Antibody Fv mutations against a beta/gamma crystallin domain protein

The target was a beta/gamma crystallin 'Greek key' domain-containing protein from Hyphomicrobiales.

Target sequence (residues written without a prefix): MLLRSLATAAAVILGTHGLVGTASAMGNDPDQNVIRVTSATYGASCRVAPGNATYDVAARCNGLPFCNYKVSYKVLGDPAYGCKKDFQVRYQCGRRGPFQASAPGEAGYGTPVALICK

Starting Fv (heavy chain H:, light chain L:, each numbered sequentially): VH: QVQLVQSGGGVVQPRRSLRLSCAASGFTFSGYPMHWVRQAPGKGLEWVAVISQSGFSSYYADSVKGRFTVSRDNSKNTLYLQMNSLRAEDTSVYYCARHSGLTGDSFSPSDPLDTWGQGTLVTVSS VL: QPVLTQPPSASGSPGQRVTISCSGSSSNIGSNKVNWYQQLPGTAPKLLIYSNNKRASGVPDRFSGSKSGTSASLAISGLQSEDEAVYYCAARFWTRVTNYVFGGGTKLTVL

Folding the sequences together gives this model.
């Protein structure tokens, strides 16, 4: 049995659907058509450790129906100094997937990467 | 042999600070996310924090946000936990643990913690 | 209350089969892989089962895991005295990295 959570959570408690409240009430159903990040790598073209961005992308995008993730070396660090770093992410939409999104090098100066669950 | 050896525990008074260390060997330390997990005496496991391979991203349990800071020095193969504003409920054995790469060439939030340190007791009492 | 609910205790005689349940929700077990840890008395936890049903290196095949819906189960067949330990299930919330949670633990006694 598979089951089915944060856009702009503008309030003290996690909220969804733009309503101020707990975000967990609206985004936790695993069968919902929402993002679940499985891996993300900043600098895959530069022989970096795979998955080095997974935690940050998941923390920002999971549970949303879409997410414009901004790739920033200030958040992710510089895993390969002097190399033009691309960005790659793999994700699911509920039970559907895998899906991918990417940005070419040099991605780390705020390039947006869109994760979309239709 | 993959090994995590911890140090830095002890008895401290409330509102004081303590820093725990976890020295890694037998693997490429900088290639693995690292975690802290604690266990109050006679109680279960509670996840505390994770830090990315580079050390630039870290995430915390709500119970410790704003008081604890996880960090790493990849040149010294050492993970740290800085614990500030300690409270009696922070009394626990603290474990460091390595985020596994068992599920392939990338790390997932669902991956297990495959190697644990021996644990370090922190007692917060007046 | 723990997010992942386990019975506080379980018991069995040598040679018997015991199961330990772990009950969660759609936001954790229902959408994420479940891991199991064994904690022998006085020691650090050790990874036992990962990805719902895969045994960690060196774990005997009498240990098995499964997941159905929002619940997971650890089964131990051919129970032995050295299996006496506390067993924890663990999972993450799929919406947040920061919500890696353990069950409350099940103390297994071998009679």
């Amino acid at each position: 049995m598979l089951l089915r959570s944060l856009a702009t959570a503008a309030a003290v408690i996690l909220g969804t659907h733009g309503l101020v409240g707990t975000a967990s009430a609206m985004g936790n159903d695993p069968d919902q058509n929402v993002i679940r990040v499985t891996s993300a790598t900043y600098g895959a073209s530069c022989r970096v450790a795979p998955g080095n961005a997974t935690y940050d992308v998941a923390a920002r995008c999971n549970g949303l129906p879409f997410c414009n993730y901004k790739v920033s070396y200030k958040v992710l660090g510089d895993p390969a100094y002097g190399c033009k770093k691309d960005f790659q992410v793999r994700y699911q939409c509920g039970r559907r997937g895998p899906f991918q999104a990417s940005a070419p090098g040099e991605a780390g100066y705020g390039t947006p990467v869109a994760l979309i669950c239709k | 042999q993959v090994q995590l050896v911890q140090s830095g525990g002890g008895v401290v008074q409330p509102r004081r600070s303590l820093r725990l260390s976890c020295a890694a060997s037998g693997f490429t330390f900088s290639g693995y996310p690292m975690h802290w997990v604690r266990q109050a005496p006679g109680k279960g496991l509670e996840w505390v924090a994770v830090i990315s391979q580079s050390g630039f991203s870290s995430y915390y349990a709500d119970s410790v946000k704003g008081r604890f800071t996880v960090s790493r020095d990849n040149s010294k193969n050492t993970l740290y936990l800085q614990m500030n504003s300690l409270r009696a409920e922070d009394t626990s054995v603290y474990y460091c643990a390595r985020h596994s790469g068992l599920t392939g060439d990338s790390f997932s939030p669902s991956d297990p913690l495959d190697t644990w340190g021996q644990g370090t007791l922190v007692t917060v009492s007046s | 209350q723990p997010v992942l609910t386990q019975p506080p205790s379980a018991s069995g005689s040598p040679g018997q089969r015991v199961t330990i349940s772990c009950s969660g929700s759609s936001s954790n077990i229902g959408s994420n892989k479940v891991n199991w840890y064994q904690q022998l008395p006085g020691t650090a936890p050790k990874l036992l089962i990962y990805s719902n049903n895969k045994r960690a290196s060196g774990v005997p095949d009498r240990f098995s895991g499964s997941k159905s819906g929002t619940s997971a189960s650890l089964a131990i067949s051919g129970l032995q005295s050295e299996d006496e330990a506390v067993y924890y299930c663990a999972a993450r919330f799929w919406t947040r990295v920061t919500n890696y949670v353990f069950g409350g633990g099940t103390k297994l006694t071998v009679l």

All structures and outcomes below were computed, and none was confirmed by experiment.

Round 1. The H:S54A/L:R96K substitutions were predicted to reduce affinity for the target. In the starting design, H:S54 in CDR-H2 hydrogen-bonded to the backbone of target L76, and L:R96 in CDR-L3 lay against target L14. Alanine has no hydroxyl to offer a backbone, and lysine keeps arginine's charge but lacks its flat guanidinium group. Either loss could have mattered, but the variant could not be placed reliably on the target, so there were no new contacts to compare. The starting design remained the incumbent.

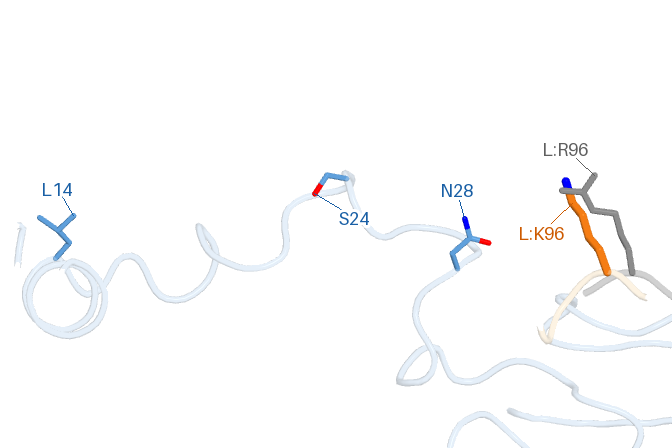
L:R96K with target L14, S24 and N28, showing the old side chain in gray, the new one in orange and the target residues in blue. Dashes in these pictures mark polar contacts in a single prediction; the discussion ignores those that don't recur across predictions.

Round 2. Our model estimated that H:S52T boosted binding. The serine, in CDR-H2, had made no consistent contact, whereas threonine just reached target Y55. Elsewhere, L:T95 gained a hydrogen bond to the backbone of target G27, and H:Y59 lost its bonds to the backbones of Y55 and D56. The added methyl group may have filled space beside the target's aromatic ring or steadied the loop, although so light a contact did not fully explain the gain. H:S52T was carried forward.

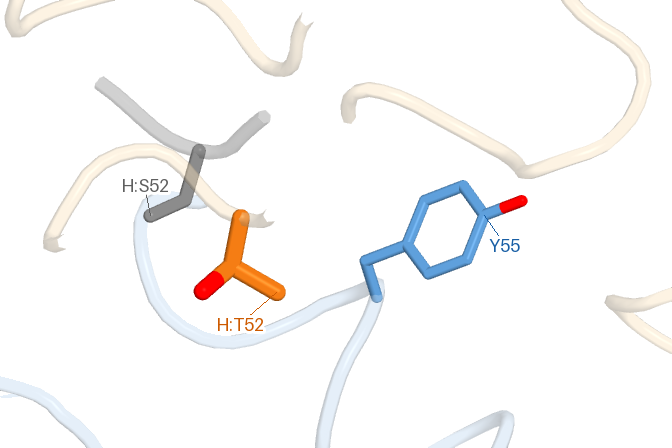
H:S52T with target Y55.

Round 3. With L:R92N/L:W94F, predicted binding improved. Both positions lay in CDR-L3. L:R92 had only grazed target N62, and the asparagine made no lasting contact. L:W94 had rested on target P30, V34, R36 and G94, while the smaller phenylalanine kept V34 and R36 and also met N28. H:S57 gained a hydrogen bond to the backbone of V75, and the bond from L:T95 to G27 disappeared. A single ring apparently sufficed to cover the target's valine and arginine, but neither mutation could be credited separately. Both were kept.

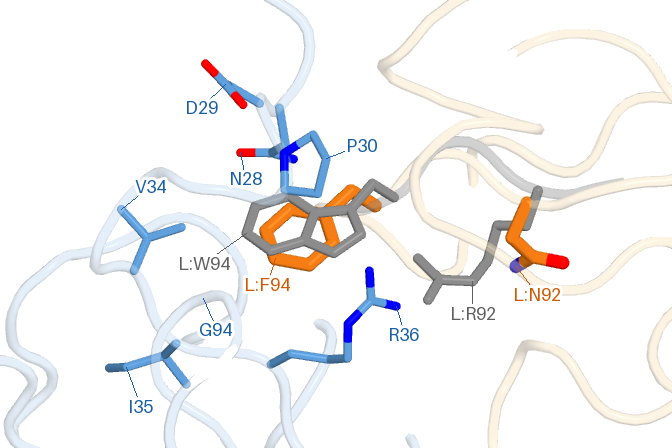
L:R92N/L:W94F with target N28, D29, P30, V34, I35, R36 and G94.

Round 4. Against the target, the H:S108E/H:P109R variant was predicted to perform far worse than the incumbent. In CDR-H3, H:S108 had lightly touched target T38 and T54, and H:P109 had packed against Y55. No dependable binding geometry emerged for the variant. Two long, charged side chains were plausibly a poor match for this uncharged patch, and removing proline may also have loosened the loop. The pair was discarded.

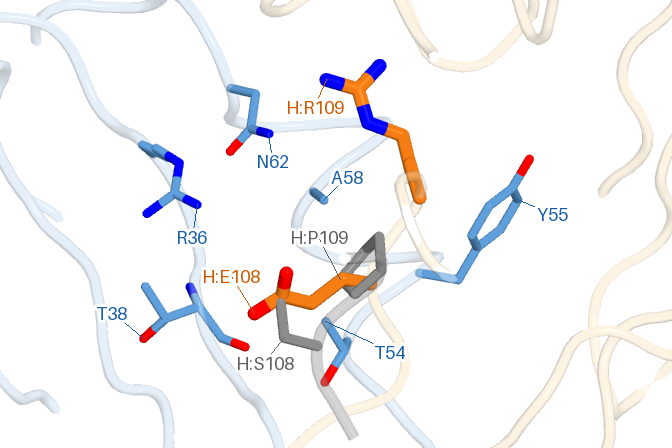
H:S108E/H:P109R with target R36, T38, T54, Y55, A58 and N62.

Round 5. When it came to L:S27I, modelled binding got better. The CDR-L1 serine had sat against target N28, and isoleucine lay against D31 instead as the Fv shifted. H:Q53 gained a hydrogen bond to the backbone of target P50, and H:S108 settled onto T38 with a backbone-to-backbone bond. In exchange, H:S54 lost its bond to L76, L:S31 left P30 and L:F94 left N28. Isoleucine has no particular chemical preference for aspartate, so the benefit may have come from the overall repositioning. L:S27I joined the incumbent.

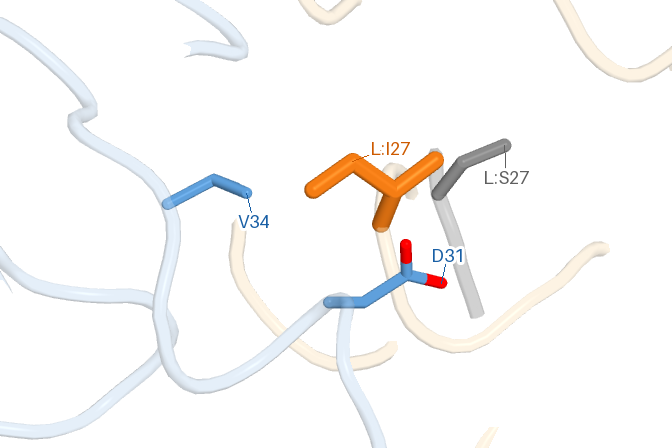
L:S27I with target D31 and V34, the previous binder overlaid on the new pose.

Round 6. Here H:H99Q/H:S106G was examined, and predicted binding was greatly diminished. In CDR-H3, H:Q99 both hydrogen-bonded to and packed against target Y55, as the histidine had. H:S106 had skimmed target T38, S39, G51 and T54, and glycine skimmed S39 and P50. The Fv moved, costing the hydrogen bonds from H:S57 and H:Y59 to D56 and from H:Q53 to P50. A new salt bridge between H:D105 and target R90, the restored H:S54 bond to L76 and packing of L:F94 on P30 apparently did not compensate. The incumbent was unchanged.

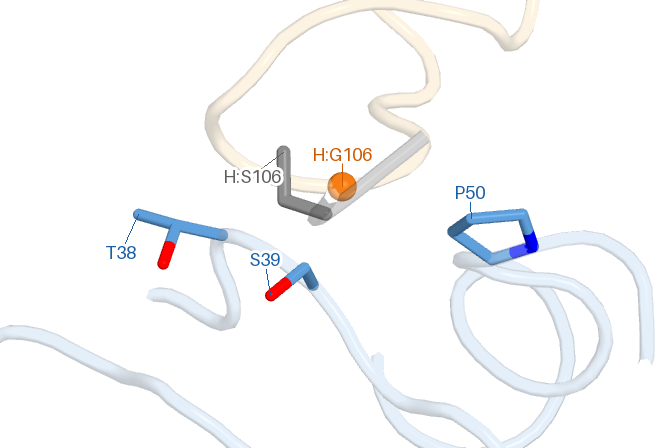
H:S106G with target T38, S39 and P50.

Round 7. The H:S30R/H:Y59F substitutions sharply reduced predicted affinity. H:S30 in CDR-H1 had been in marginal contact with target A49, and arginine found no stable partner. H:Y59 in CDR-H2 had packed against target Y55, D56 and A59 and hydrogen-bonded to D56, whereas phenylalanine kept only Y55 and A59. The pose changed too, breaking the bonds from H:Q53 to P50 and H:S108 to T38, although the light chain gained packing. Losing a hydroxyl suited to the aspartate was a plausible cause, but H:Y59F was not tested alone. Neither mutation was kept.

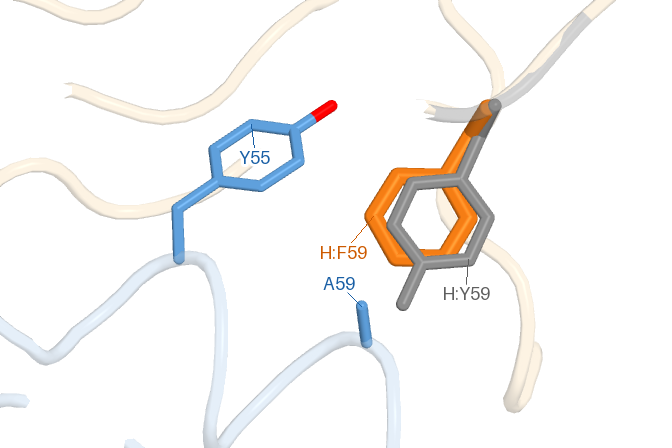
H:Y59F with target Y55 and A59, the previous binder overlaid on the new pose.

Round 8. Our model estimated that H:D105Q/H:P109V greatly diminished binding. In CDR-H3, glutamine lay against target P50 just as H:D105 had. H:P109 had covered both T54 and Y55, while valine retained only Y55. As the Fv shifted, the bonds to the backbones of P50 and T38 were lost, along with the packing of H:Y59 on D56. Taken with round 4, this suggested that proline's rigid ring helped shape the loop, though a second mutation was present each time. The incumbent stood.

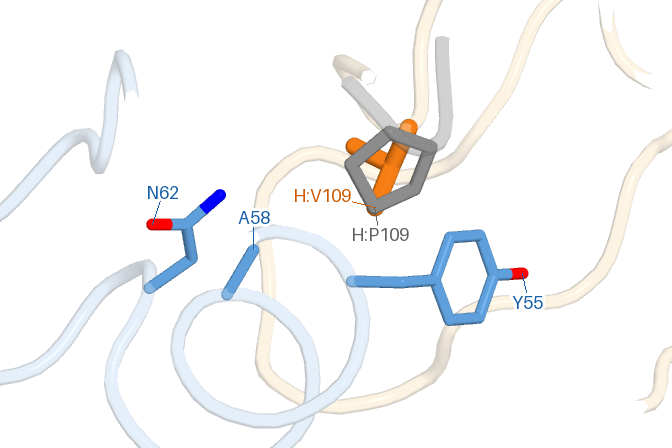
H:P109V with target Y55, A58 and N62, the previous binder overlaid on the new pose.

Round 9. With H:S106F/L:F94L, computed binding suffered. H:F106 replaced the serine's glancing contacts with packing on target S39 and a hydrogen bond from its own backbone to T54. In the incumbent's pose, L:F94 had packed against target Y55 and bonded through its backbone to N62, whereas leucine sat on V34 and R36. The rearranged interface brought H:H35 against Y55 but lost the hydrogen bond from H:H99 to that residue. The closer contact at H:F106 may thus have come at the expense of the fit elsewhere, or leucine may have been a poor substitute for a flat ring. Both mutations were dropped.

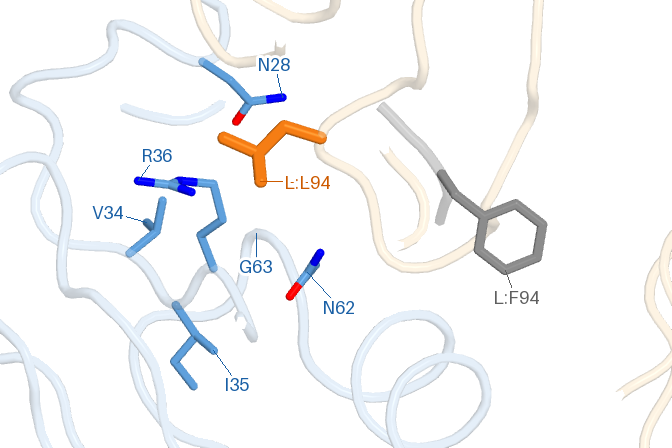
L:F94L with target N28, V34, I35, R36, N62 and G63, the previous binder overlaid on the new pose.

Round 10. Against the target, the H:H99Q variant was predicted to perform worse than the incumbent. Glutamine preserved the hydrogen bond to target Y55 but no longer packed against it. The pose also shifted, separating H:S108 from T38 and breaking a bond between L:S26 and target D31. Glutamine had kept both kinds of contact with Y55 in round 6 and that design had also lost, so histidine's compact ring may have mattered for positioning the Fv as well as for touching the tyrosine. H:H99 was retained.

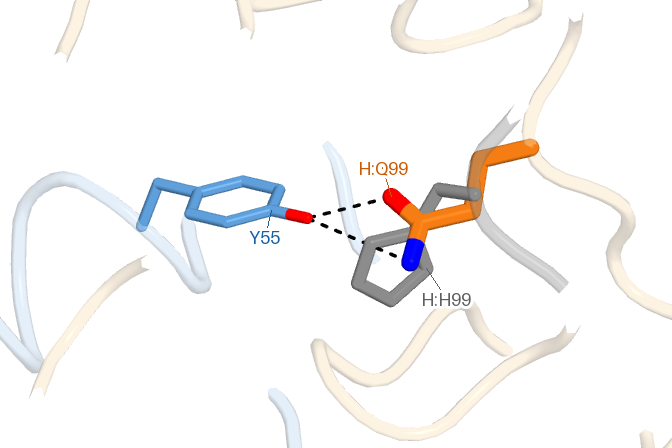
H:H99Q with target Y55.

Round 11. When it came to L:R96I, predicted binding got worse. The arginine had rested on A59 in a target helix, while isoleucine met A11 and V12 near the target's N-terminus. In the altered pose, H:F56 moved from L76 to K74, H:Y59 stopped packing on D56 and H:Q53 lost its bond to P50. The new hydrophobic contact was chemically reasonable, but seemed a poor trade for arginine's place on the helix. The mutation was not adopted.

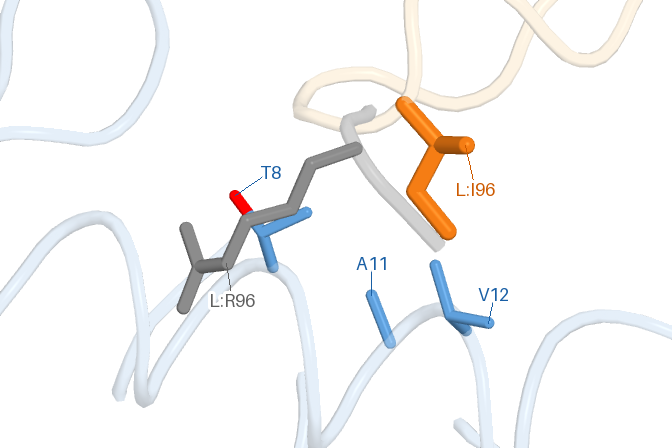
L:R96I with target T8, A11 and V12, the previous binder overlaid on the new pose.

Round 12. Here H:F107P was examined, and modelled binding was diminished by it. The CDR-H3 phenylalanine had packed against target P50, a generally favorable pairing of aromatic and proline rings. H:P107 only brushed G51 and T54. The Fv shifted, and H:Y59 lost its packing on Y55 and D56, although L:S31 and L:F94 picked up P30 and R36, respectively. Proline appeared to remove a useful contact without supplying a replacement. The incumbent stayed as it was.

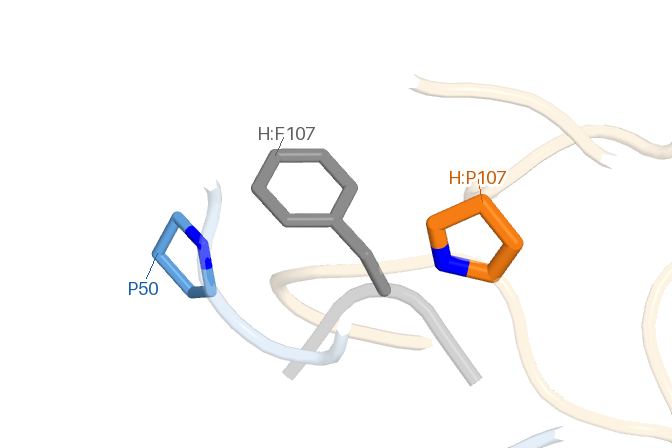
H:F107P with target P50.

Round 13. The H:S106G/H:F107P substitutions were predicted to enhance affinity. Like the serine before it, H:G106 made only light contact, now with target P50 and G51. H:P107 gave up phenylalanine's packing on P50 but formed a backbone-to-backbone hydrogen bond with Y55. In the new pose, H:T52 took over from H:V50 in packing on Y55, H:S54 bonded to the backbone of V75, and H:F56 moved from L76 to K74. Proline alone had lost in round 12, so its success depended on the glycine, whose flexibility probably let the loop accommodate a rigid neighbor. Glycine had not helped alongside H:H99Q in round 6, which also pointed to a joint effect. Both mutations were carried forward.

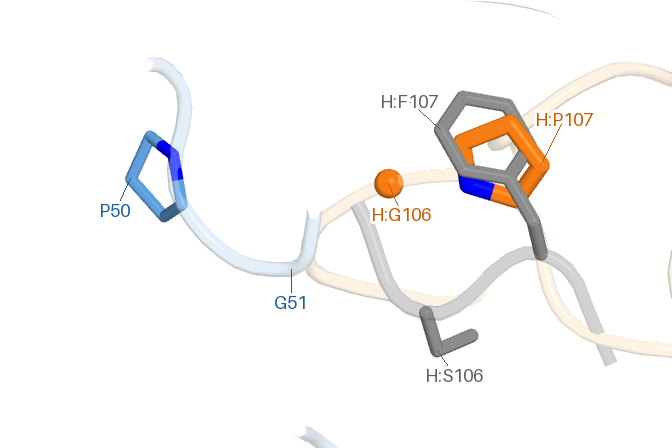
H:S106G/H:F107P with target P50 and G51, the previous binder overlaid on the new pose.

Round 14. Our model estimated that H:V50L/L:R96G weakened binding by a wide margin. In CDR-H2, leucine turned valine's faint contact with target Y55 into firm packing. L:R96, however, had by now stretched across target A59, R60 and L64, with a backbone-to-backbone bond to N62, and glycine left only a slight touch on A59. The Fv moved, gaining contacts around L76 but losing the bonds from H:S57 to R60 and H:P107 to Y55. Removal of the arginine was the likelier cause, in line with rounds 1 and 11, though the leucine may have contributed. The pair was rejected.

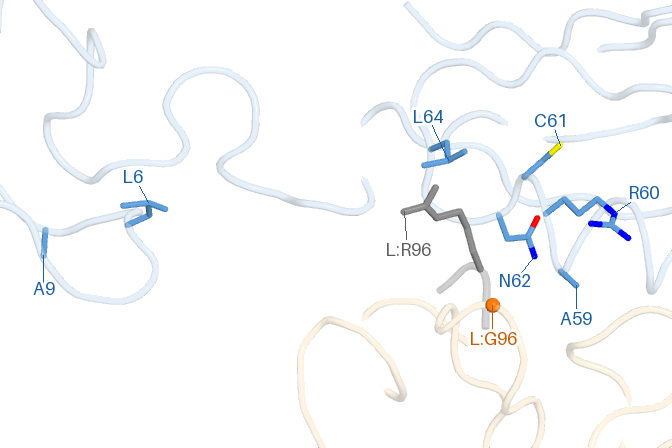
L:R96G with target L6, A9, A59, R60, C61, N62 and L64.

The best design was the incumbent from round 13, carrying H:S52T/H:S106G/H:F107P/L:S27I/L:R92N/L:W94F. It was predicted to bind far better than the starting Fv, and its interface was modelled with confidence.

Final sequence: VH: QVQLVQSGGGVVQPRRSLRLSCAASGFTFSGYPMHWVRQAPGKGLEWVAVITQSGFSSYYADSVKGRFTVSRDNSKNTLYLQMNSLRAEDTSVYYCARHSGLTGDGPSPSDPLDTWGQGTLVTVSS VL: QPVLTQPPSASGSPGQRVTISCSGSSINIGSNKVNWYQQLPGTAPKLLIYSNNKRASGVPDRFSGSKSGTSASLAISGLQSEDEAVYYCAANFFTRVTNYVFGGGTKLTVL

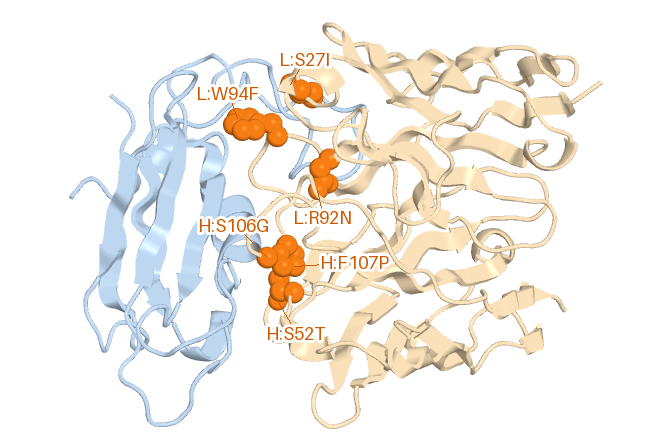
The whole final complex, with the target in pale blue, the binder in pale orange and the side chains that differ from the start as orange spheres.

Overall, the predictions favored a heavy chain that surrounded target Y55 with compact side chains: H:P33, H:T52, H:H99 and H:P109. Threonine was preferred to serine at H:52 and histidine to glutamine at H:99, while a glycine-proline pair at H:106 and H:107 allowed a bond to the backbone of Y55. Nearby, the small hydroxyl residues H:S54 and H:S57 bonded to the V75 backbone and R60, and aromatic H:F56 covered K74 and V75.

On the light chain, the predictions favored phenylalanine at L:94, introduced together with L:N92, against target P30, V34, R36, N62 and G63, and a long arginine at L:96 across A59, R60 and L64. Isoleucine at L:27 helped, although it was not among the main final contacts.

The predictions disfavored replacing L:R96 or H:H99, and introducing H:P107 without the adjacent glycine. Paired mutations that removed H:P109, the ring of L:F94, or the hydroxyl of H:S54 or H:Y59 also lost, with less certain blame. Because the pose shifted so readily, a new contact at the mutated position was not enough by itself to signal better predicted binding.